Researcher: The target is a DUF4387 domain-containing protein from Pseudomonadota, and the surface our nanobody covers is mostly helical, bordered by loops and a short piece of strand.

The target sequence is: MSTLGEVASHIRSKNAGPFWLTIDVFLPDAASFEKVCAQLSTDEVARRLGAAPASVRRFEIADLAVIKFSLPRPAVQGSVADRDMHGASFALLIGDIELEAG

The starting nanobody is: EVQLVESGGGLVQPGGSLRLSCAASGRTISGYIMAWYRQAPGKGRELVAGLSTGGYTDYADSVKGRFTISRDNAKNTLYLQMNSLRPEDTAVYYCAATSAEAIKRAEIPGDEFQYWGQGTLVTVSS

Computed backbone of the complex, before any changes:
């Protein structure tokens, strides 16, 4: 049983403008990409992020071996924290997701 | 409540190494998401490295490959090993702890972490 963080090359979360959060799951090769696409539940990602499942969009970018999630941010108020690194804490919520083995 | 105390900062030459420690008391850190932040003079606070409860680590691009976050649950201590230090790494480094619930309910970006240490100064200079 592998976690998402163990299989992914990198998980990056960042703000996408003032109202959206994006999370990119980078996979090391096409085989890992296909496997994670099959095993990673969007509902579980939403649950870990505290987001409604219907609010999370998933994009599978095979050419780059990246799975992208886009969702509304929980809240946005006057803050200096719109850098890639401020979104990194959300990646920490999903890196421990156990992948379903079939 | 969790109390966090950083140590290990100091003056180091470029290319050198330091290991920061964050001793926790009050509660065990094994159940918390842990992080190191830094703040250079005149700049905002930035996440340097994070460690999930299950062991997933993430790093700022500027430190990836040079810094390593780890923890020792038996000693209730978080570490940051900093190698190949550069003048740009000069900052006050803060240890921080939080829960998944606090991250999810934070209304302001940057309020995700509940507990903070006082910081330890790292100066990288000839």
């Amino acid at each position: 049983m592998s976690t998402l963080g163990e299989v992914a090359s990198h998980i990056r979360s960042k703000n996408a403008g003032p109202f959206w959060l994006t999370i990119d799951v980078f996979l090391p090769d096409a085989a890992s990409f296909e496997k994670v696409c099959a095993q990673l539940s969007t509902d579980e990602v939403a649950r870990r992020l505290g987001a409604a499942p219907a609010s999370v969009r998933r994009f599978e970018i095979a050419d780059l071996a990246v799975i992208k999630f886009s969702l509304p941010r929980p809240a946005v108020q006057g803050s200096v924290a719109d850098r890639d690194m401020h979104g990194a804490s959300f990646a920490l919520l999903i890196g421990d997701i156990e992948l379903e083995a079939g | 409540e969790v109390q966090l105390v950083e140590s290990g900062g100091g003056l180091v030459q470029p290319g050198g190494s330091l290991r920061l420690s964050c001793a926790a008391s009050g509660r065990t850190i094994s159940g918390y998401i842990m992080a190191w932040y830094r703040q250079a003079p005149g700049k905002g606070r930035e996440l340097v490295a994070g460690l999930s409860t299950g062991g997933y680590t993430d790093y700022a691009d500027s430190v990836k490959g040079r810094f390593t976050i780890s923890r020792d649950n038996a000693k209730n201590t978080l570490y940051l090993q900093m190698n190949s230090l550069r003048p740009e790494d000069t900052a006050v480094y803060y240890c921080a702890a939080t829960s998944a619930e606090a991250i999810k309910r934070a209304e302001i970006p940057g309020d995700e972490f509940q507990y903070w240490g006082q910081g330890t100064l790292v100066t990288v200079s000839s």

How do they meet?

Modeller: Numbering runs sequentially along each chain, without an antibody scheme. The binder's Ile33 in CDR1 and Ile103 in CDR3 cover a hydrophobic patch formed by target Phe90, Leu92 and Leu93. CDR2 hydrogen-bonds to target Asp96, while the framework rests against target Met85 and Ala88. All structures and outcomes here are computed, with binding judged by how a structure prediction model scores the interface rather than by experiment. Each round is compared with the baseline, the best design so far.

Researcher: What does Phe113His in CDR3 do?

Modeller: It is predicted to bind about as well as the start. Phenylalanine only grazes target Ser89, and histidine has no lasting contact. The pose shifts, bringing binder Asp58 against target Leu92 and taking binder Lys104 off target Leu49, among other changes, with no net benefit. The baseline stays.

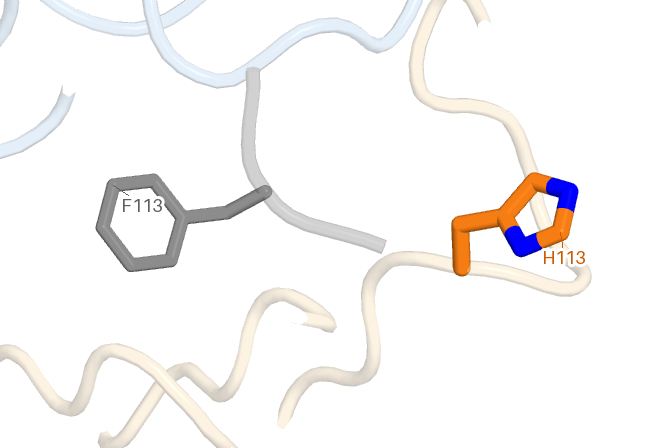
Phe113His, with the old binder laid onto the new pose, the old side chain gray and the new orange; target residues, blue elsewhere, are too distant to draw. The close-ups each come from a single predicted structure, whose polar contacts are dashed; the discussion ignores those that don't recur across predictions.

Researcher: And Ile103Val, in the same loop?

Modeller: That is predicted to bind worse. Isoleucine lies against target Phe90 and Leu93, whereas the valine variant cannot be placed reliably. Valine is one carbon smaller, so this patch probably needs the extra reach.

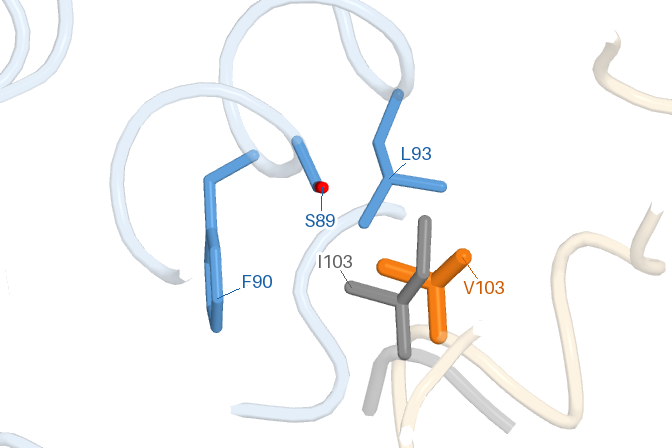
Ile103Val beside target Ser89, Phe90 and Leu93.

Researcher: What about Ile103Val + Lys104Pro + Ile108Gly?

Modeller: This CDR3 set is inferior by the score, and its pose is uncertain. In the baseline, binder Lys104 leans on target Leu49 and Gly50, while binder Ile108 has no stable contact. Proline and glycine could reshape the loop, but the valine is already unfavorable alone.

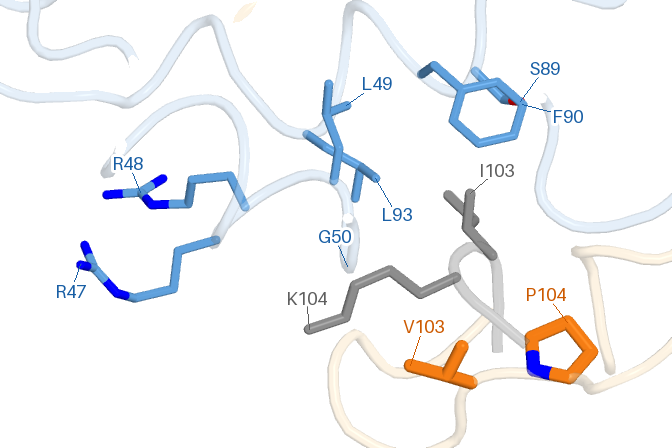
Lys104Pro and Ile103Val laid onto the earlier pose, near target Leu49, Gly50, Phe90 and Leu93.

Researcher: How does Gly54Ala in CDR2 fare?

Modeller: Predicted binding is worse. The glycine backbone hydrogen-bonds to target Asp96, and with alanine no dependable pose emerges. Even a methyl group may disturb the turn that presents this bond.

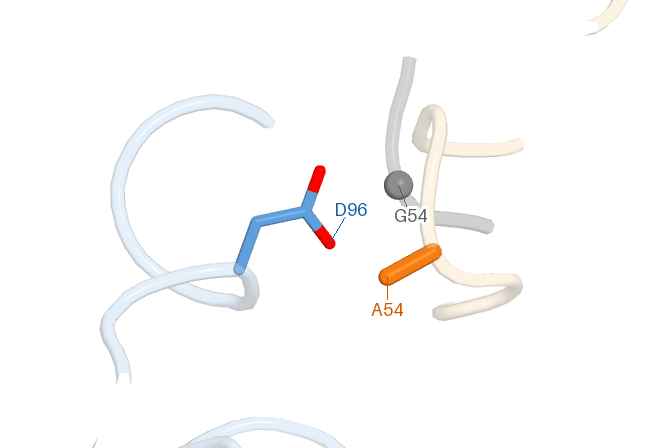
Gly54Ala beside target Asp96.

Researcher: And Gly50Leu, at the start of the binder's CDR2?

Modeller: It is far inferior by the score. Glycine just brushes target Leu92, and the variant finds no convincing placement. I infer that the missing side chain leaves room for the target helix to approach.

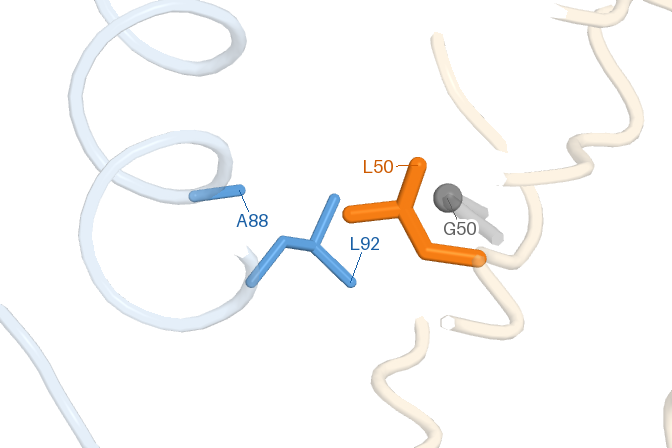
Gly50Leu near target Ala88 and Leu92.

Researcher: What happens with Gly50Glu + Thr53Asn + Ile108Leu?

Modeller: The design is predicted to bind far worse, with no trustworthy pose. In the baseline, binder Thr53 lightly touches target Asp96, and position 108 has no regular partner. A charged group crowded against target Leu92 is a plausible cause, though this round cannot separate the substitutions.

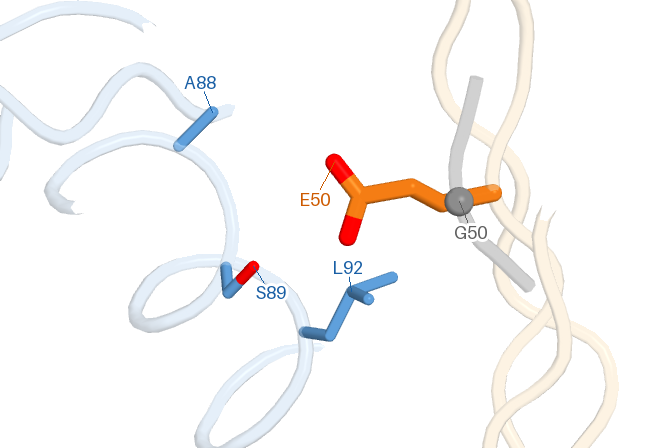
Gly50Glu near target Ala88, Ser89 and Leu92.

Researcher: What about Tyr56Gln in CDR2?

Modeller: By the score, it is far inferior. Tyrosine nestles among target Gly5, Ile11, Ala91, Leu92 and Gly95 and hydrogen-bonds to the backbone of that isoleucine. The glutamine variant has no reliable pose. Glutamine can form hydrogen bonds, but probably cannot replace a broad ring lying over small residues.

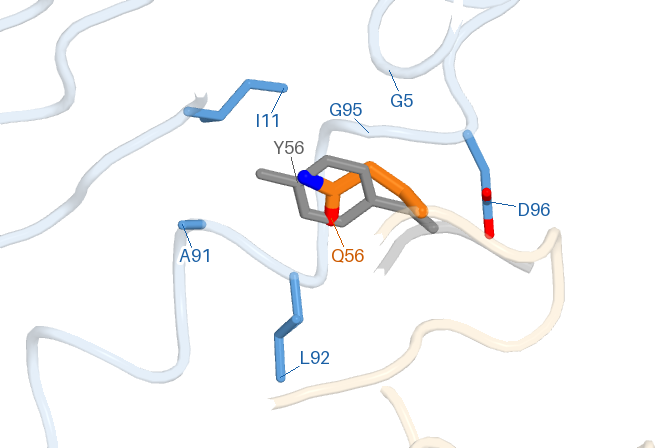
Tyr56Gln among target Gly5, Ile11, Ala91, Leu92 and Gly95.

Researcher: And Asp111Gly in CDR3?

Modeller: It is predicted to bind far better and becomes the baseline. Aspartate has no steady contact, while glycine skims target Phe90 and Leu93. The pose shifts: binder Ile33 reaches target Leu93 and binder Tyr37 meets target Asp84, although binder Lys104 leaves target Leu49 and binder Arg45 nears the similarly charged target Arg83. Removing charge and bulk probably lets the loop settle beside the hydrophobic patch.

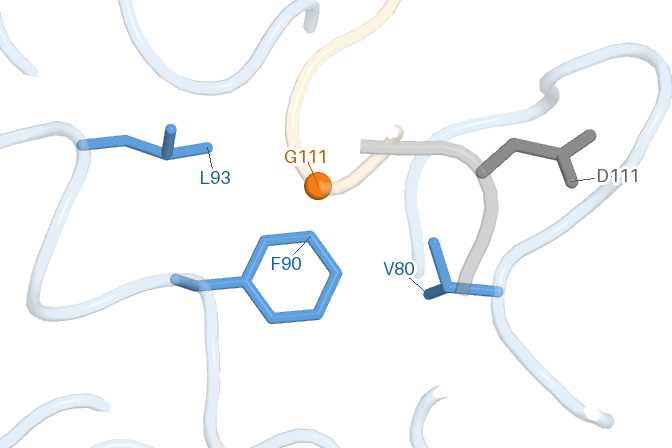
Asp111Gly, with the old binder laid onto the new pose, near target Val80, Phe90 and Leu93.

Researcher: With that carried forward, what does Ser52His + Ile103Phe + Phe113His do?

Modeller: Predicted binding is far worse, and the pose is unresolved. In the baseline, binder Ser52 hydrogen-bonds to target Asp96, binder Ile103 fits against target Arg48 and Leu93, and binder Phe113 makes only glancing contacts. Phe113His was neutral on the earlier baseline, so crowding by the rings at 52 or 103 seems the likelier cause.

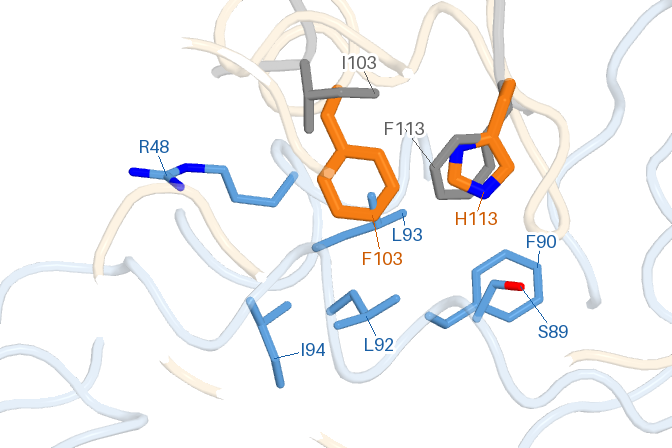
Ile103Phe and Phe113His laid onto the earlier pose, near target Arg48, Ser89, Phe90, Leu92 and Leu93.

Researcher: What about the charge reversal Glu112Lys?

Modeller: The score is essentially unchanged, so the baseline stays. Neither side chain at this CDR3 position holds a contact, which may explain why either charge is tolerated. Binder Ala106 gains packing against target Arg47, to no evident advantage.

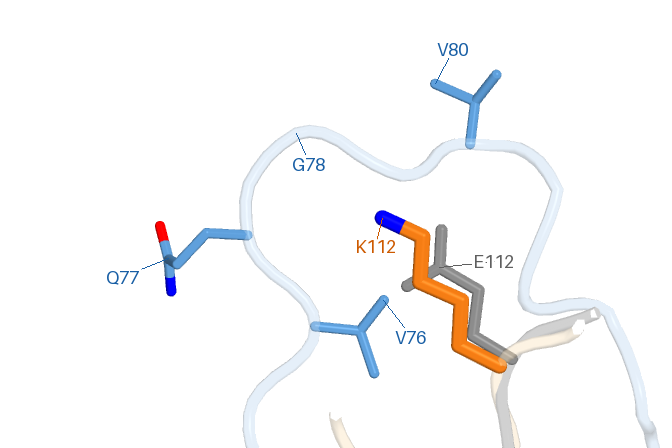
Glu112Lys with target Val76, Gln77, Gly78 and Val80.

Researcher: How does Ser52Tyr in CDR2 compare?

Modeller: It is predicted to bind worse. Tyrosine trades the hydrogen bond to target Asp96 for one to the backbone of target Ala91, and covers target Leu92, Gly95 and Asp96. Despite further gains elsewhere, binder Gly54 loses its bond to target Asp96, and binder Tyr56 loses packing with target Ile11 and Leu92. The ring appears to make contacts at its neighbors' expense.

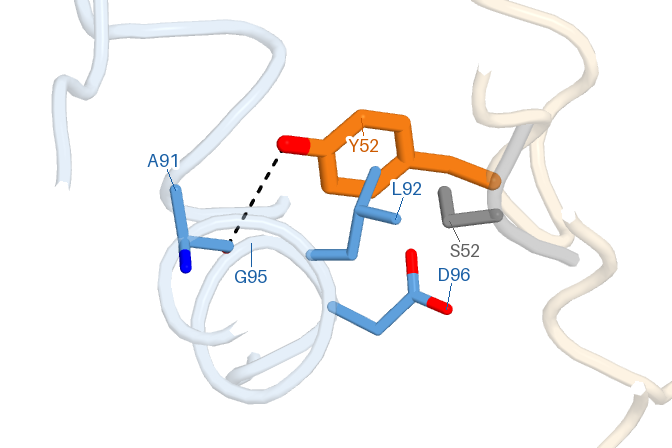
Ser52Tyr beside target Ala91, Leu92, Gly95 and Asp96.

Researcher: And Tyr56Arg + Gly111Leu + Glu112Phe?

Modeller: That combination is far inferior by the score. Of the tyrosine's partners, arginine keeps only target Gly5, and the backbones of binder Thr53 and Gly54 release target Asp96. The leucine merely grazes target Pro74 and Phe90, and the phenylalanine finds no stable partner. Disruption of CDR2 is a likely contributor, though losing the glycine may matter too.

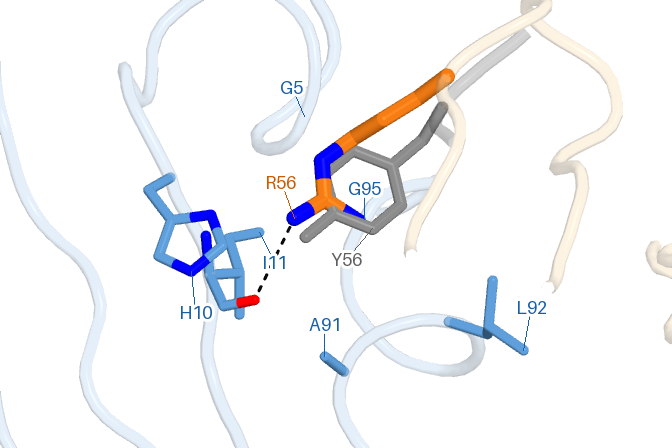
Tyr56Arg near target Gly5, Ile11, Leu92 and Gly95.

Researcher: What comes of Thr53Lys + Tyr56Trp + Gly111Ile?

Modeller: It is predicted to bind far worse and cannot be positioned with confidence. In the baseline, binder Thr53 bonds to target Asp96 through both backbone and side chain. Lysine removes that hydroxyl, tryptophan enlarges the ring beside target Gly5, and isoleucine adds bulk near target Phe90 and Leu93. No single substitution can be blamed.

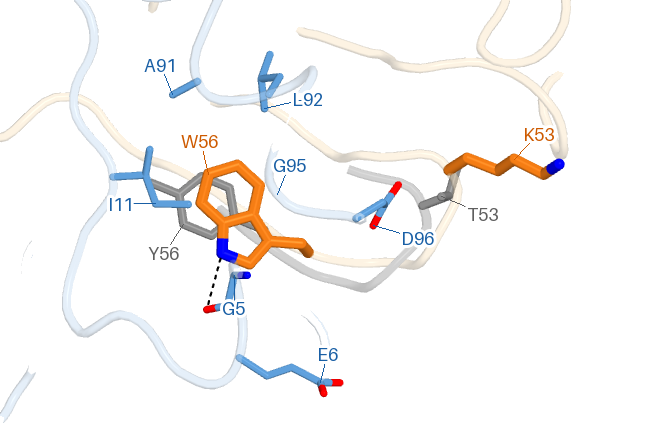
Tyr56Trp and Thr53Lys near target Gly5, Ile11, Leu92 and Asp96.

Researcher: What about Ser52Lys alone?

Modeller: It ranks as far inferior by the score. Lysine lies along target Leu92, Gly95 and Asp96, but loses serine's hydrogen bond and forms no salt bridge. CDR3 gains contacts, yet binder Gly54, Tyr56 and Tyr37 part from target Asp96, Gly5 and Asp84, respectively. As with tyrosine, the side chain seems too large, even with a complementary charge.

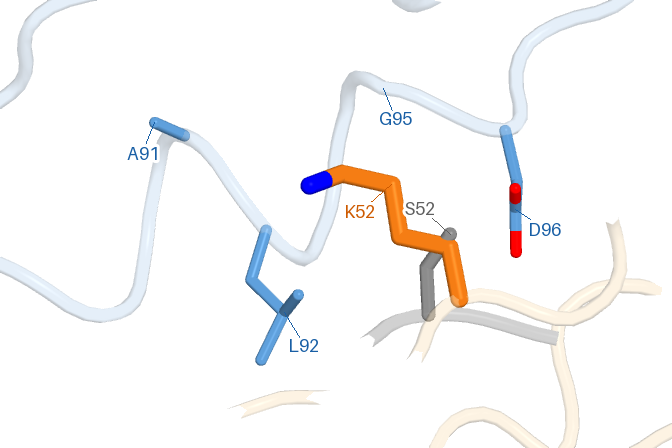
Ser52Lys beside target Ala91, Leu92, Gly95 and Asp96.

Researcher: And Ala106Asp + Pro109Thr + Phe113Tyr, all in CDR3?

Modeller: Together they are predicted to bind worse. Aspartate and threonine pick up faint contacts with target Arg47 and Gly50, respectively, and tyrosine stays marginal beside target Ser89 and Leu92. Binder Lys104 loses its packing against target Arg48. Replacing proline might loosen the loop, but the contacts offer no clear explanation.

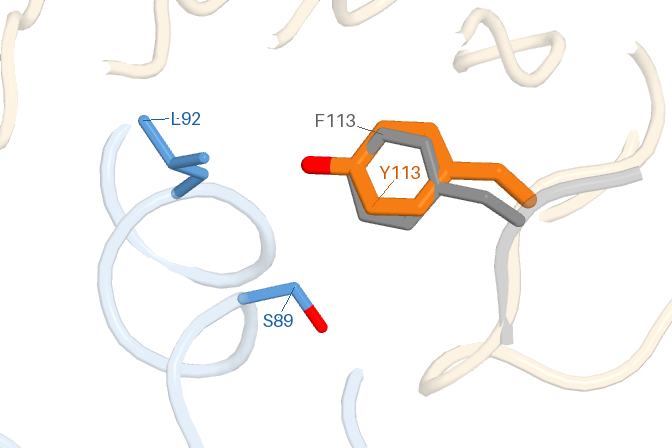
Phe113Tyr near target Ser89 and Leu92.

Researcher: How does Tyr56Thr + Ile103Gln + Gly110Pro do?

Modeller: It is far inferior by the score, with no credible pose. It removes the CDR2 ring, puts a polar group beside target Leu93, and stiffens CDR3 where glycine skirts target Arg48, Leu49, Phe90 and Leu93. Any of these could contribute.

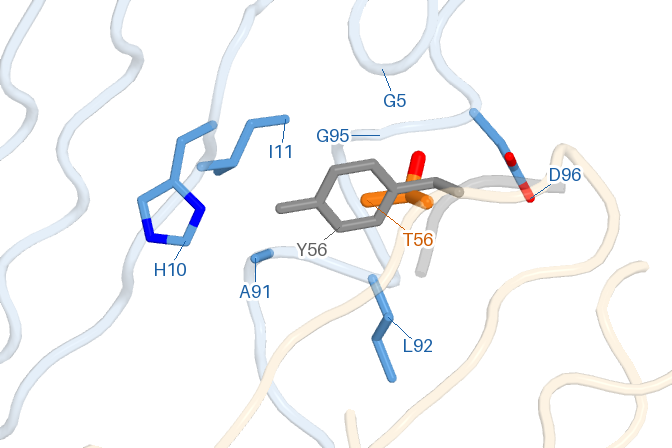
Tyr56Thr among target Gly5, Ile11, Leu92 and Gly95.

Researcher: What does Ala100Met in CDR3 do?

Modeller: It is predicted to bind better and joins Asp111Gly in the baseline. Alanine has no consistent contact, whereas methionine reaches target Arg48 and Leu93. Binder Lys104 also gains a salt bridge to target Glu44. The flexible, nonpolar side chain probably extends coverage of the hydrophobic patch.

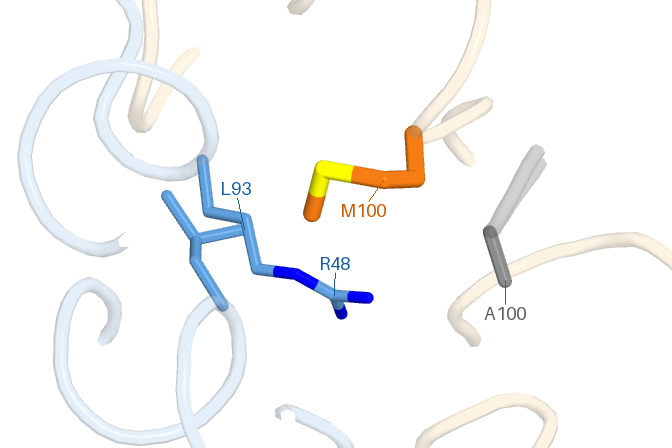
Ala100Met beside target Arg48 and Leu93.

Researcher: And Ser52Thr + Tyr56Trp + Asp58Thr in CDR2?

Modeller: The set is superior by the score and is kept. Binder Thr52 preserves the hydrogen bond to target Asp96 while adding packing against it and target Leu92. Binder Trp56 retains the tyrosine's packing partners, adds target Ala91 and bonds to the backbone of target Gly5. Binder Thr58 touches target Leu92 as aspartate did, without the charge. Each may help, but none is isolated. Tryptophan is evidently acceptable in this combination, despite the earlier round containing it.

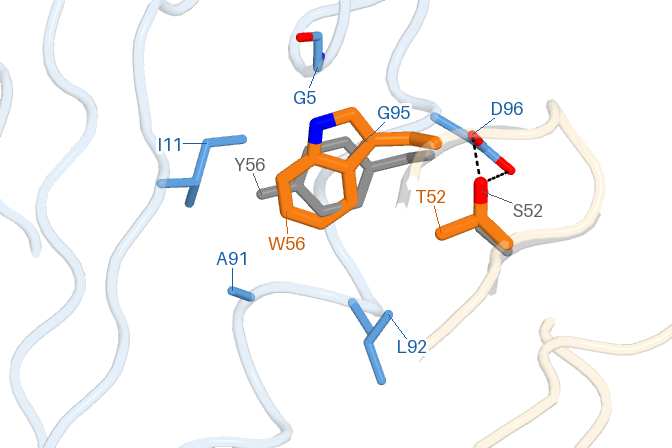
Tyr56Trp and Ser52Thr among target Gly5, Ile11, Ala91, Leu92, Gly95 and Asp96.

Researcher: Which design ranks highest overall?

Modeller: The one carrying Ser52Thr + Tyr56Trp + Asp58Thr + Ala100Met + Asp111Gly. It is predicted to bind far better than the start, with a confidently modelled interface.

Its sequence is: EVQLVESGGGLVQPGGSLRLSCAASGRTISGYIMAWYRQAPGKGRELVAGLTTGGWTTYADSVKGRFTISRDNAKNTLYLQMNSLRPEDTAVYYCAATSMEAIKRAEIPGGEFQYWGQGTLVTVSS

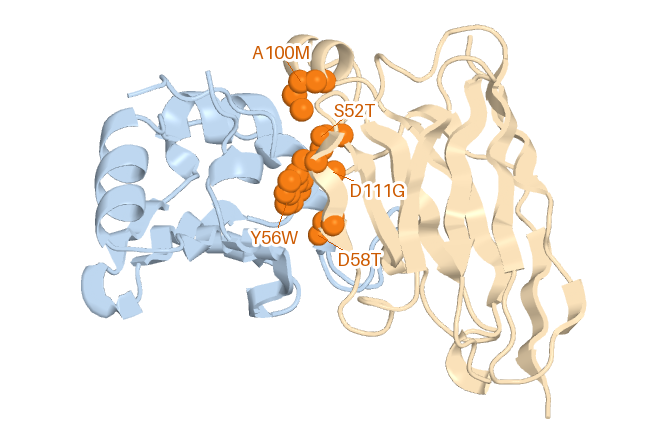
The whole final complex, with the target pale blue, the binder pale orange and side chains that differ from the start as orange spheres.

Researcher: So what does this target want from a binder?

Modeller: The predictions favor nonpolar cover over target Leu92 and Leu93, from binder Ile33, Leu47 and Met100, with isoleucine retained at 103. In CDR2 they favor a large aromatic at 56, and small hydroxyl-bearing residues at 52 and 53 followed by Gly54, all three bonding to target Asp96. Around this core, binder Lys104 pairs with target Glu44, and framework residues Tyr37, Arg45 and Glu46 hydrogen-bond to target Ser89, Met85 and His86, respectively.

They also favor leaving room, with glycine at binder positions 50 and 111. They argue against long or bulky side chains at 52, a side chain at 54, loss of the ring at 56, a shorter residue at 103, and aspartate at 111 beside the hydrophobic patch.